# Shaping a minibinder against a bacterial L-dopachrome isomerase

A serine sits just past the end of a helix on this bacterial L-dopachrome isomerase, offering both its hydroxyl and its backbone to a partner. Around it lie a loop methionine, a lysine and other, largely polar, side chains. What should a 78-residue helical minibinder set against such a surface?

Target sequence: MPLISLKTSVEIPENKREALLSELSKIVAESTGKPEQYVMAIIETADFMMGGHPSMAAFADVRGIGGINRETNAKISEKLCALLESRLSISPQRVYINFTDIPASNWGCNGSTFG

Starting binder: SKKETLEILKEMEKNLEKYSQSSEFNKYAYLTWDLGEAMAKEAIKLFEVLDDPKASKEEKKKALKKFVTTAIAKLKSQ

Structure prediction before any mutation:
């Protein structure tokens, strides 16, 4: 079950939110090789301070049951930074991403767990 | 849309002092969605000026005017 949860200081107009969510979901599915039907994507706006400056920034929390490794993480980082630069004008230098490999038993779904 | 983006850019051109404030221009960082990758990189350079505490108000307005003028021309050439 892959998750990408994006926070950014950039406001996203309502009519572009579904498109951004779709692009995030595709990045994760393509990079991990997992079916998109198992991907959850979330976007939020938040106030940021980074390096003492409130300039535009983004933080993404990427989690999955497997599919979190050096090669996959690098692909996601590259594609996500390119997306945020082209769509939201966020410098890649101000995009940070955490990647977390989650044991199946630690991921709940439908009243149970995957593990 | 291109039409909505052009309207916003023209409004900015009419009020450079307001929109050269980082907090105001931040609301429109998504405009590069319609403007393309080259303009996204120009927007990042503009933000560096708008967020620079050493830049004067006139420098910020000049940087915004340059960005808006270029963006309008690019939209019209598409």
């Amino acid at each position: 079950m892959p998750l990408i949860s994006l926070k950014t200081s950039v406001e996203i107009p309502e009519n572009k939110r579904e498109a951004l969510l779709s692009e995030l979901s595709k990045i994760v599915a393509e990079s991990t090789g997992k079916p998109e039907q198992y991907v959850m994507a979330i976007i939020e706006t938040a106030d940021f301070m980074m390096g003492g400056h409130p300039s535009m920034a983004a933080f993404a929390d990427v989690r999955g049951i497997g599919g979190i490794n050096r090669e996959t993480n690098a692909k996601i980082s590259e594609k996500l930074c390119a997306l945020l630069e082209s769509r939201l004008s966020i410098s890649p230098q101000r995009v940070y991403i955490n990647f977390t490999d989650i044991p199946a038993s630690n991921w709940g779904c439908n009243g149970s767990t995957f593990g | 849309s291109k039409k909505e983006t052009l309207e916003i850019l023209k409004e900015m051109e009419k009020n450079l002092e307001k929109y050269s404030q980082s907090s105001e221009f931040n609301k429109y960082a998504y405009l590069t969605w319609d403007l393309g990758e080259a303009m996204a990189k120009e927007a990042i350079k503009l933000f560096e000026v708008l967020d620079d505490p050493k830049a004067s108000k006139e420098e910020k307005k000049k940087a915004l005017k340059k960005f808006v003028t270029t963006a309008i021309a690019k939209l019209k050439s598409q």

All structures and outcomes here come from prediction, with no affinity measured. Each mutant is compared with the working design, the best one so far.

## D51->N

Binder D51, on helix 4, hydrogen-bonds to target S55; does its charge matter? Predicted binding is about the same, and the aspartate stays. Asparagine keeps the hydrogen bond, so a neutral partner apparently serves as well.

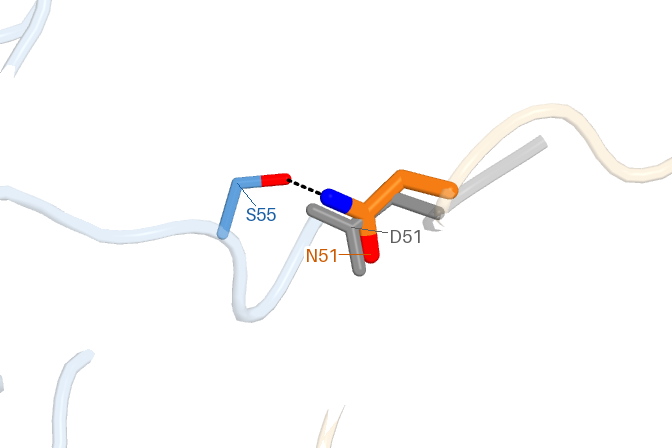
D51->N beside target S55, with the old side chain gray, the new one orange and target residues blue. Dashes in these pictures mark polar contacts in a single prediction; only those that persist from model to model count as bonds in the text.

## A40->Y/A43->Y

On helix 4, binder A40 grazes target E85, S86 and S89, while A43 just reaches S89. What would tyrosines do here? The mutant is predicted to bind more weakly and is dropped. The model cannot place it reliably; perhaps one or both rings lack room.

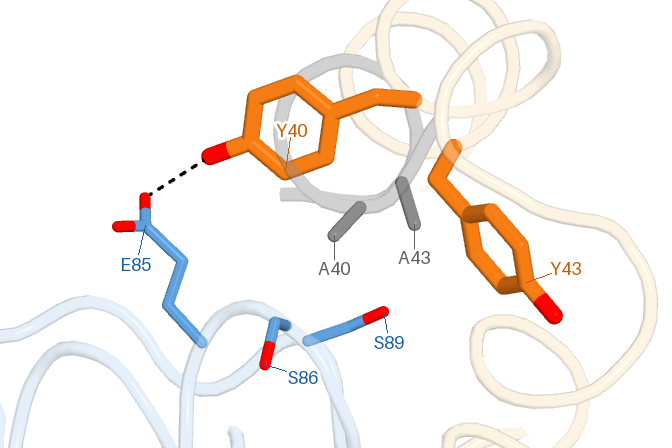
A40->Y/A43->Y with target E85, S86 and S89.

## I44->T

Binder I44, on helix 4, rests against target E85, S89 and S91. Would a smaller, polar side chain suit these polar neighbors? By the model, the mutant is less likely to bind, so isoleucine remains. No dependable pose emerges. Even polar residues have carbon atoms to bury, and threonine probably covers them less well.

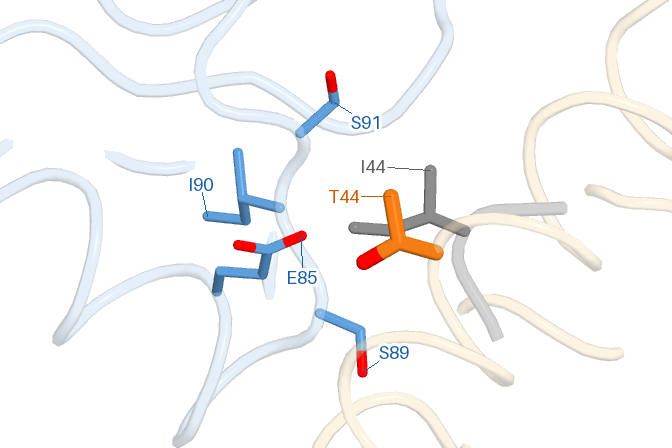
I44->T with target E85, S89, I90 and S91.

## T32->S

Binder T32, on helix 3, hydrogen-bonds to target S89 and the backbone of S86 and R87. What happens without its methyl group? The mutant is predicted to bind more tightly and becomes the working design. Serine retains only the bond to S89, so the contacts do not explain the gain.

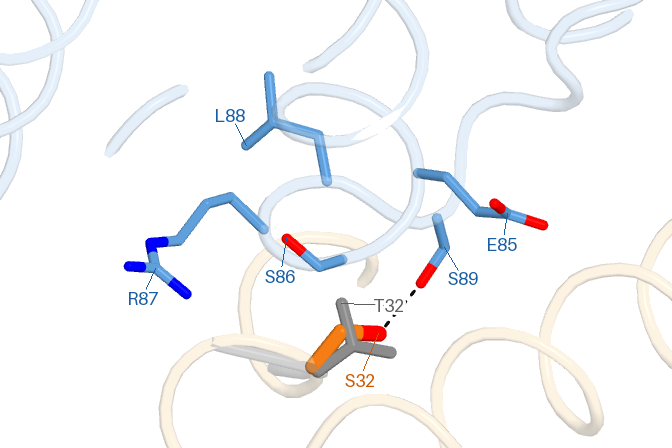
T32->S beside target E85 through S89.

## I44->A

Binder I44 now touches target I90 as well as E85, S89 and S91. Is alanine enough? Weaker binding is predicted, and the mutation is discarded. The placement is again uncertain. With threonine and alanine both falling short, nonpolar bulk seems to matter here.

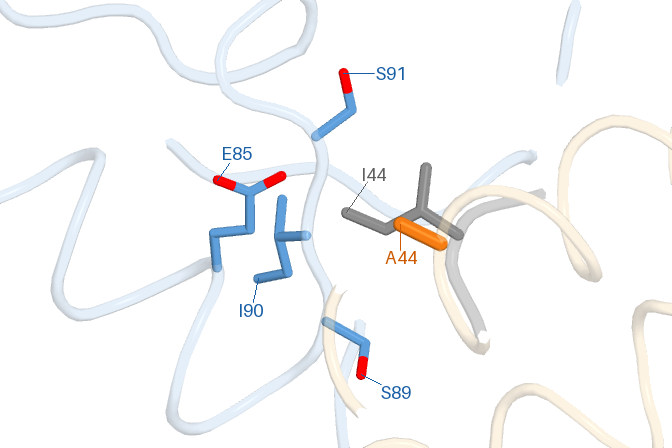
I44->A with target E85, S89, I90 and S91.

## W33->M

Binder W33, on helix 3, spreads across target K16, A19, L20, R87 and L88. Can a flexible chain replace the ring? The model sees little difference, and tryptophan stays. Methionine gives up A19 and L20 but gains a backbone-to-backbone hydrogen bond with R87. Meanwhile, the backbone bond to target S89 passes from binder A29 to A40, so losses and gains may balance.

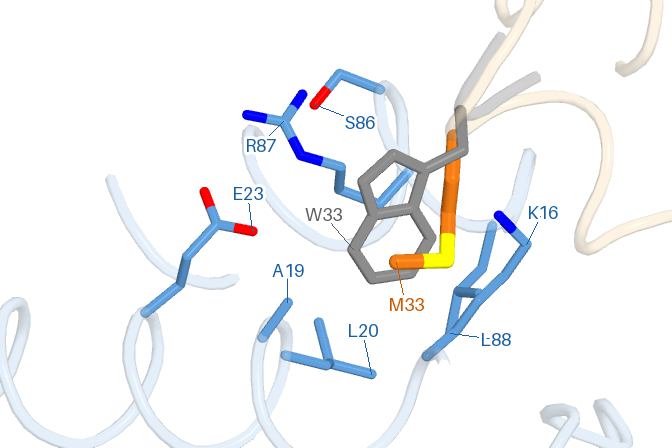
W33->M with target K16, A19, L20, R87 and L88.

## A43->L/F47->Q

Binder A43 skims target S89, and F47, a helical turn along, leans on target M56. What if the first grows and the second turns polar? Predicted binding holds level, and neither mutation is kept. Leucine settles against S89 while glutamine only brushes M56 and S89, possibly an even trade.

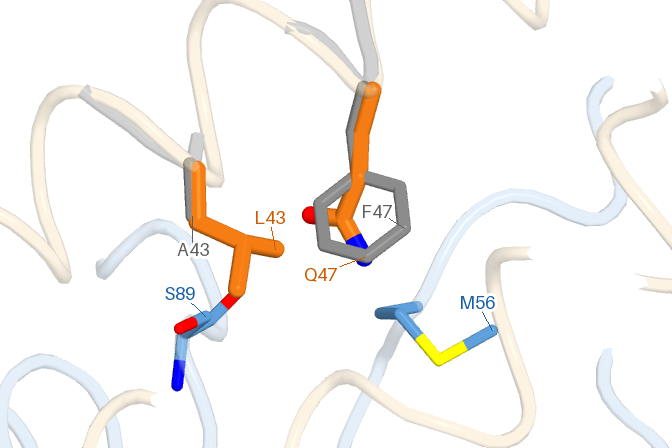
A43->L/F47->Q with target M56 and S89.

## A29->N

Binder A29, on helix 3, nestles against target V10 and M56, its backbone hydrogen-bonded to S89. How does asparagine fare? It is about as likely to bind, by the model, and is not adopted. It still touches V10 and M56, while binder A40 takes over the S89 bond. A modest side chain seems to fit.

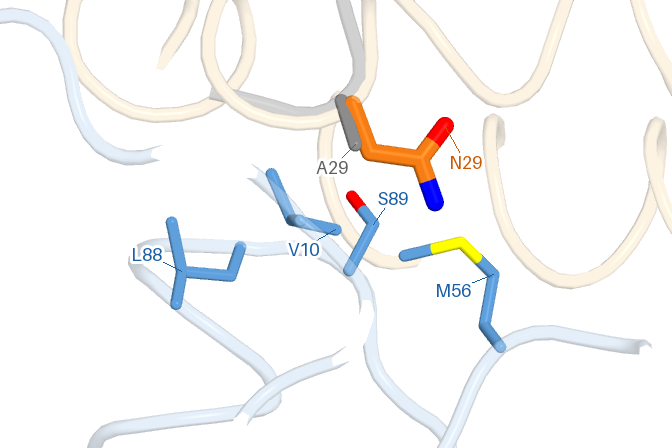
A29->N with target V10, M56, L88 and S89.

## D34->G/A40->M

Binder D34, on helix 3, forms a salt bridge with target K16, and A40 now touches target S86. What follows from removing the acid and lengthening the alanine? The mutant is predicted to bind far more weakly and is rejected. It has no reliable pose. Glycine forfeits the charge and may loosen the helix, while methionine may crowd the target; either could be responsible.

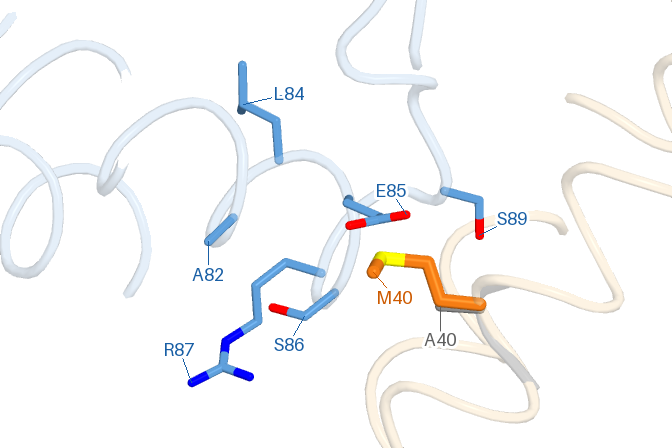
A40->M near target E85, S86 and S89, with the mutant laid onto the earlier design's pose.

## F47->R

Binder F47 meets only target M56. What can a long, charged side chain do in its place? Tighter binding is predicted, and R47 enters the working design. Arginine keeps the M56 contact and hydrogen-bonds to both the side chain and backbone of target S89. Pairing a nonpolar stem with a polar tip probably outweighs the accompanying loss of binder A29's bond to S89 and D34's salt bridge.

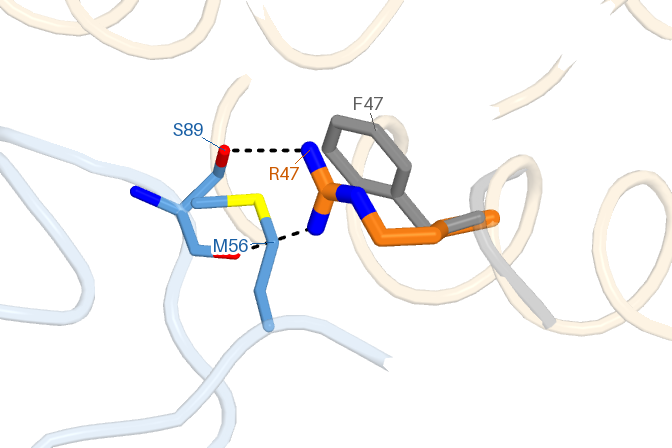
F47->R with target M56 and S89.

## S22->A

Binder S22, on helix 3, has no lasting contact with the target. Does alanine, which favors helices, make a difference? Predicted binding is essentially unchanged, so serine stays. Alanine also remains clear of the target, which probably explains the result.

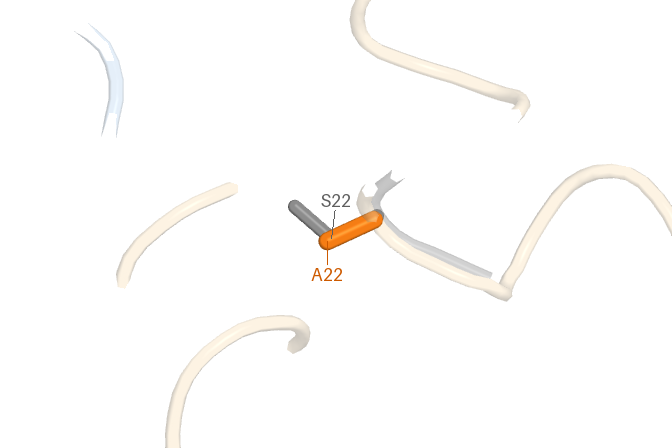
S22->A, with no target residue close enough to draw.

## A29->W

Binder A29 still sits against target V10 and M56. Would tryptophan suit these hydrophobic neighbors? The model makes this mutant much less likely to bind, and it is set aside. Its placement is uncertain; a space that accepts asparagine may be too small for an indole ring.

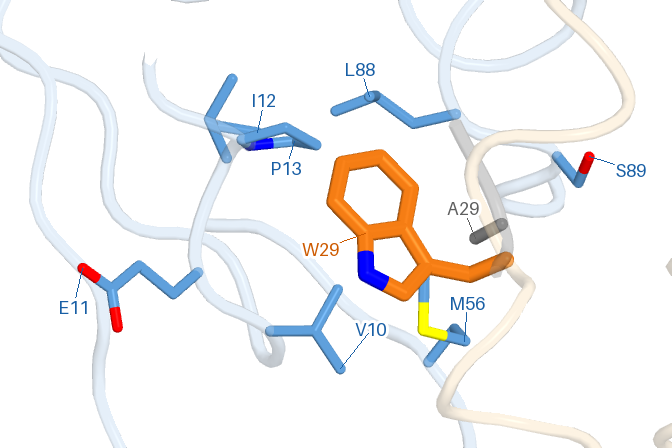
A29->W with target V10, P13, M56 and S89.

## R47->L

Binder R47 lies along target M56 and hydrogen-bonds to S89. Can a purely hydrophobic side chain stand in? The mutant is predicted to bind more weakly, so arginine stays. Leucine hardly reaches either partner, and the return of binder D34's salt bridge does not compensate. Arginine's reach and hydrogen bonds together seem to be its advantage.

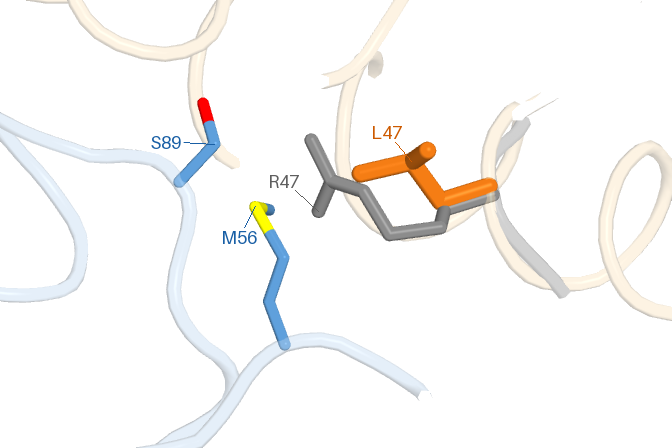
R47->L with target M56 and S89.

## S32->W/A43->G

Binder S32 now touches target R87, and A43 remains at the fringe of S89. What if one swells and the other loses its side chain? Predicted binding is much weaker, and both are discarded. The model finds no trustworthy arrangement. Tryptophan may collide with the target, or glycine may destabilize helix 4.

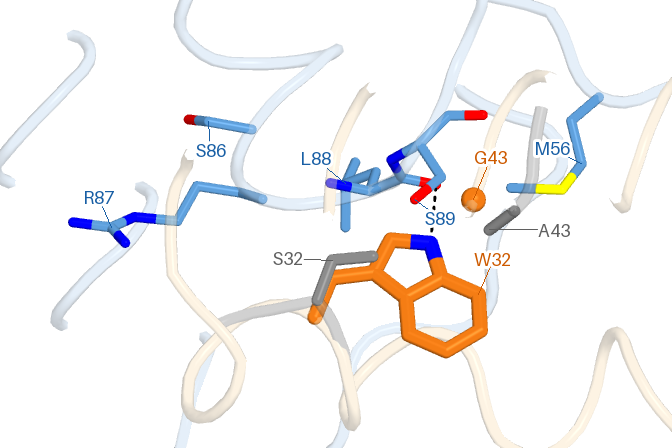
S32->W/A43->G with target M56 and S86 through S89.

## A29->M/Y30->M

Binder A29 contacts target V10 and M56, while its neighbor Y30 covers target P13 and K16. How do methionines serve? This mutant is far less likely to bind, by the model, and is not kept. With no reliable pose, crowding at position 29 and loss of the ring at 30 are both plausible causes.

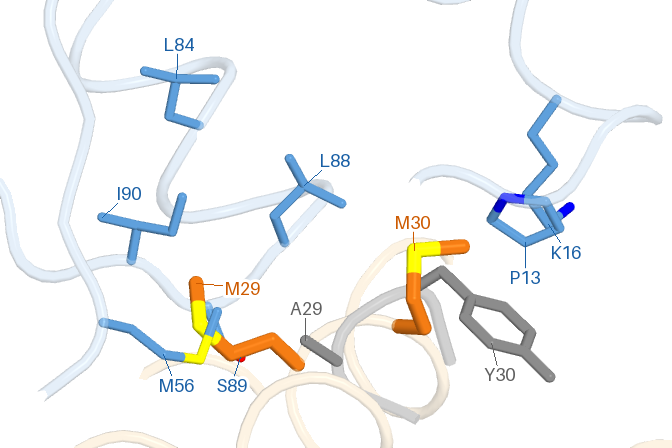
A29->M/Y30->M near target P13, K16 and M56, with the mutant laid onto the earlier design's pose.

## A29->S/W33->M

Binder A29 faces target V10 and M56, and W33 now touches K16, L20 and R87. What do serine and methionine do together? The mutant is predicted to bind more tightly, and both mutations join the working design. S29 keeps M56 and hydrogen-bonds to the backbone of target L88. M33 keeps K16 and R87, adding a backbone-to-backbone bond with R87, and binder D34's salt bridge returns. A closer polar fit may be the reason. W33->M alone was neutral in an earlier background, but serine is never tested alone, so the credit stays with the pair.

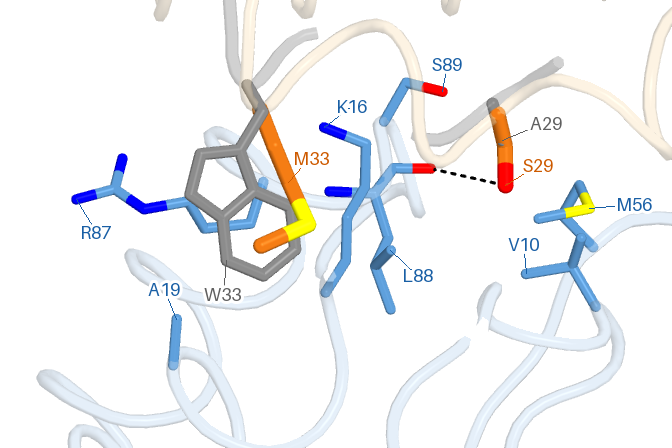
A29->S/W33->M with target V10, K16, M56, R87 and L88.

## S1->G

Binder S1, at the chain's tip, lightly touches target N15 and K16. Does its side chain count? The prediction hardly moves, and serine is retained. Glycine still brushes N15, and such glancing contacts probably contribute little.

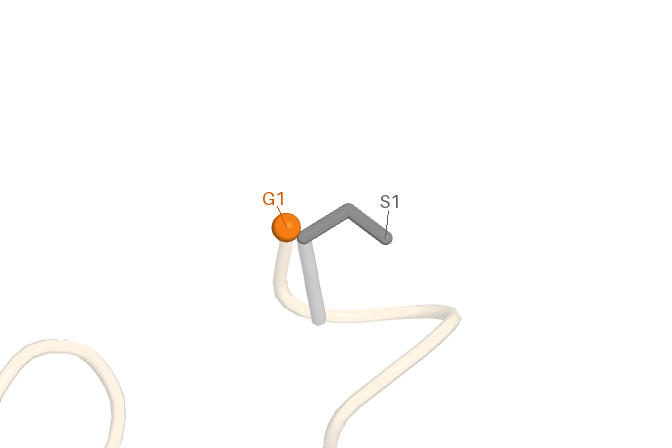
S1->G, with no target residue close enough to draw.

## Y30->E

Binder Y30 lies over target P13 and K16. How does an acid fare beside that lysine? Far weaker binding is predicted, and tyrosine stays. No dependable pose remains. Possible charge pairing apparently cannot replace a flat ring against the proline and the lysine's carbon chain.

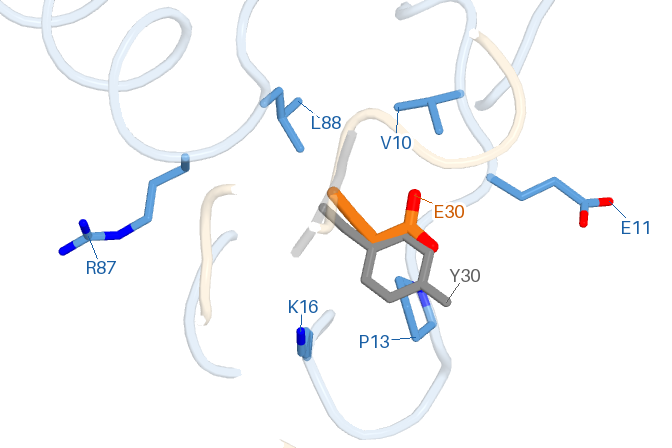
Y30->E with target P13, K16 and neighboring residues.

## D51->E

Binder D51 still hydrogen-bonds to target S55. What does an extra methylene change? By the model, the mutant is more likely to bind, and it becomes the working design. Glutamate has the same partner, so the contacts leave the gain unexplained; its longer reach might allow better geometry.

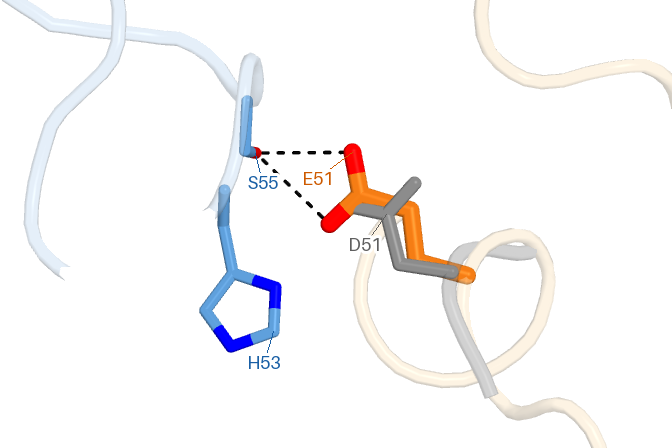
D51->E with target H53 and S55.

## What this target wants

The best design carries A29->S/T32->S/W33->M/F47->R/D51->E. It is predicted to bind far more tightly than the starting binder, with a confidently modelled interface.

Final binder: SKKETLEILKEMEKNLEKYSQSSEFNKYSYLSMDLGEAMAKEAIKLREVLEDPKASKEEKKKALKKFVTTAIAKLKSQ

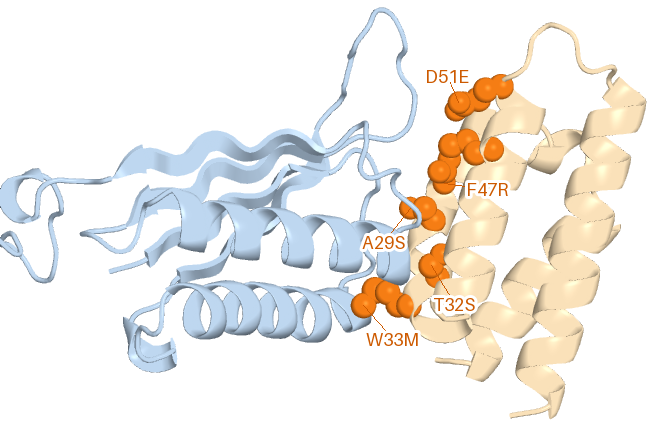
The final complex, with the target pale blue, the binder pale orange and side chains that differ from the start as orange spheres.

On binder helix 3, the predictions favor small residues at 29 and 32, where serines bond to the backbone of target L88 and nestle against R87 and L88, respectively. They favor tyrosine at 30, over target P13 and K16. At 33, methionine covers K16 and R87, though tryptophan also serves. Binder D34 pairs with K16, but that bridge comes and goes without tracking the outcomes.

On helix 4, the predictions favor isoleucine's bulk at 44, against target E85 and S89; arginine at 47, spanning target M56 and S89; and glutamate at 51, reaching target S55. Alanine suits position 40, close against target S86 and S89.

They disfavor tryptophan at binder position 29, an acid at 30, shrinking 44 and leucine at 47. Large residues at 32 or 40 and glycines within the helices also warrant caution, although these appear only in paired mutations.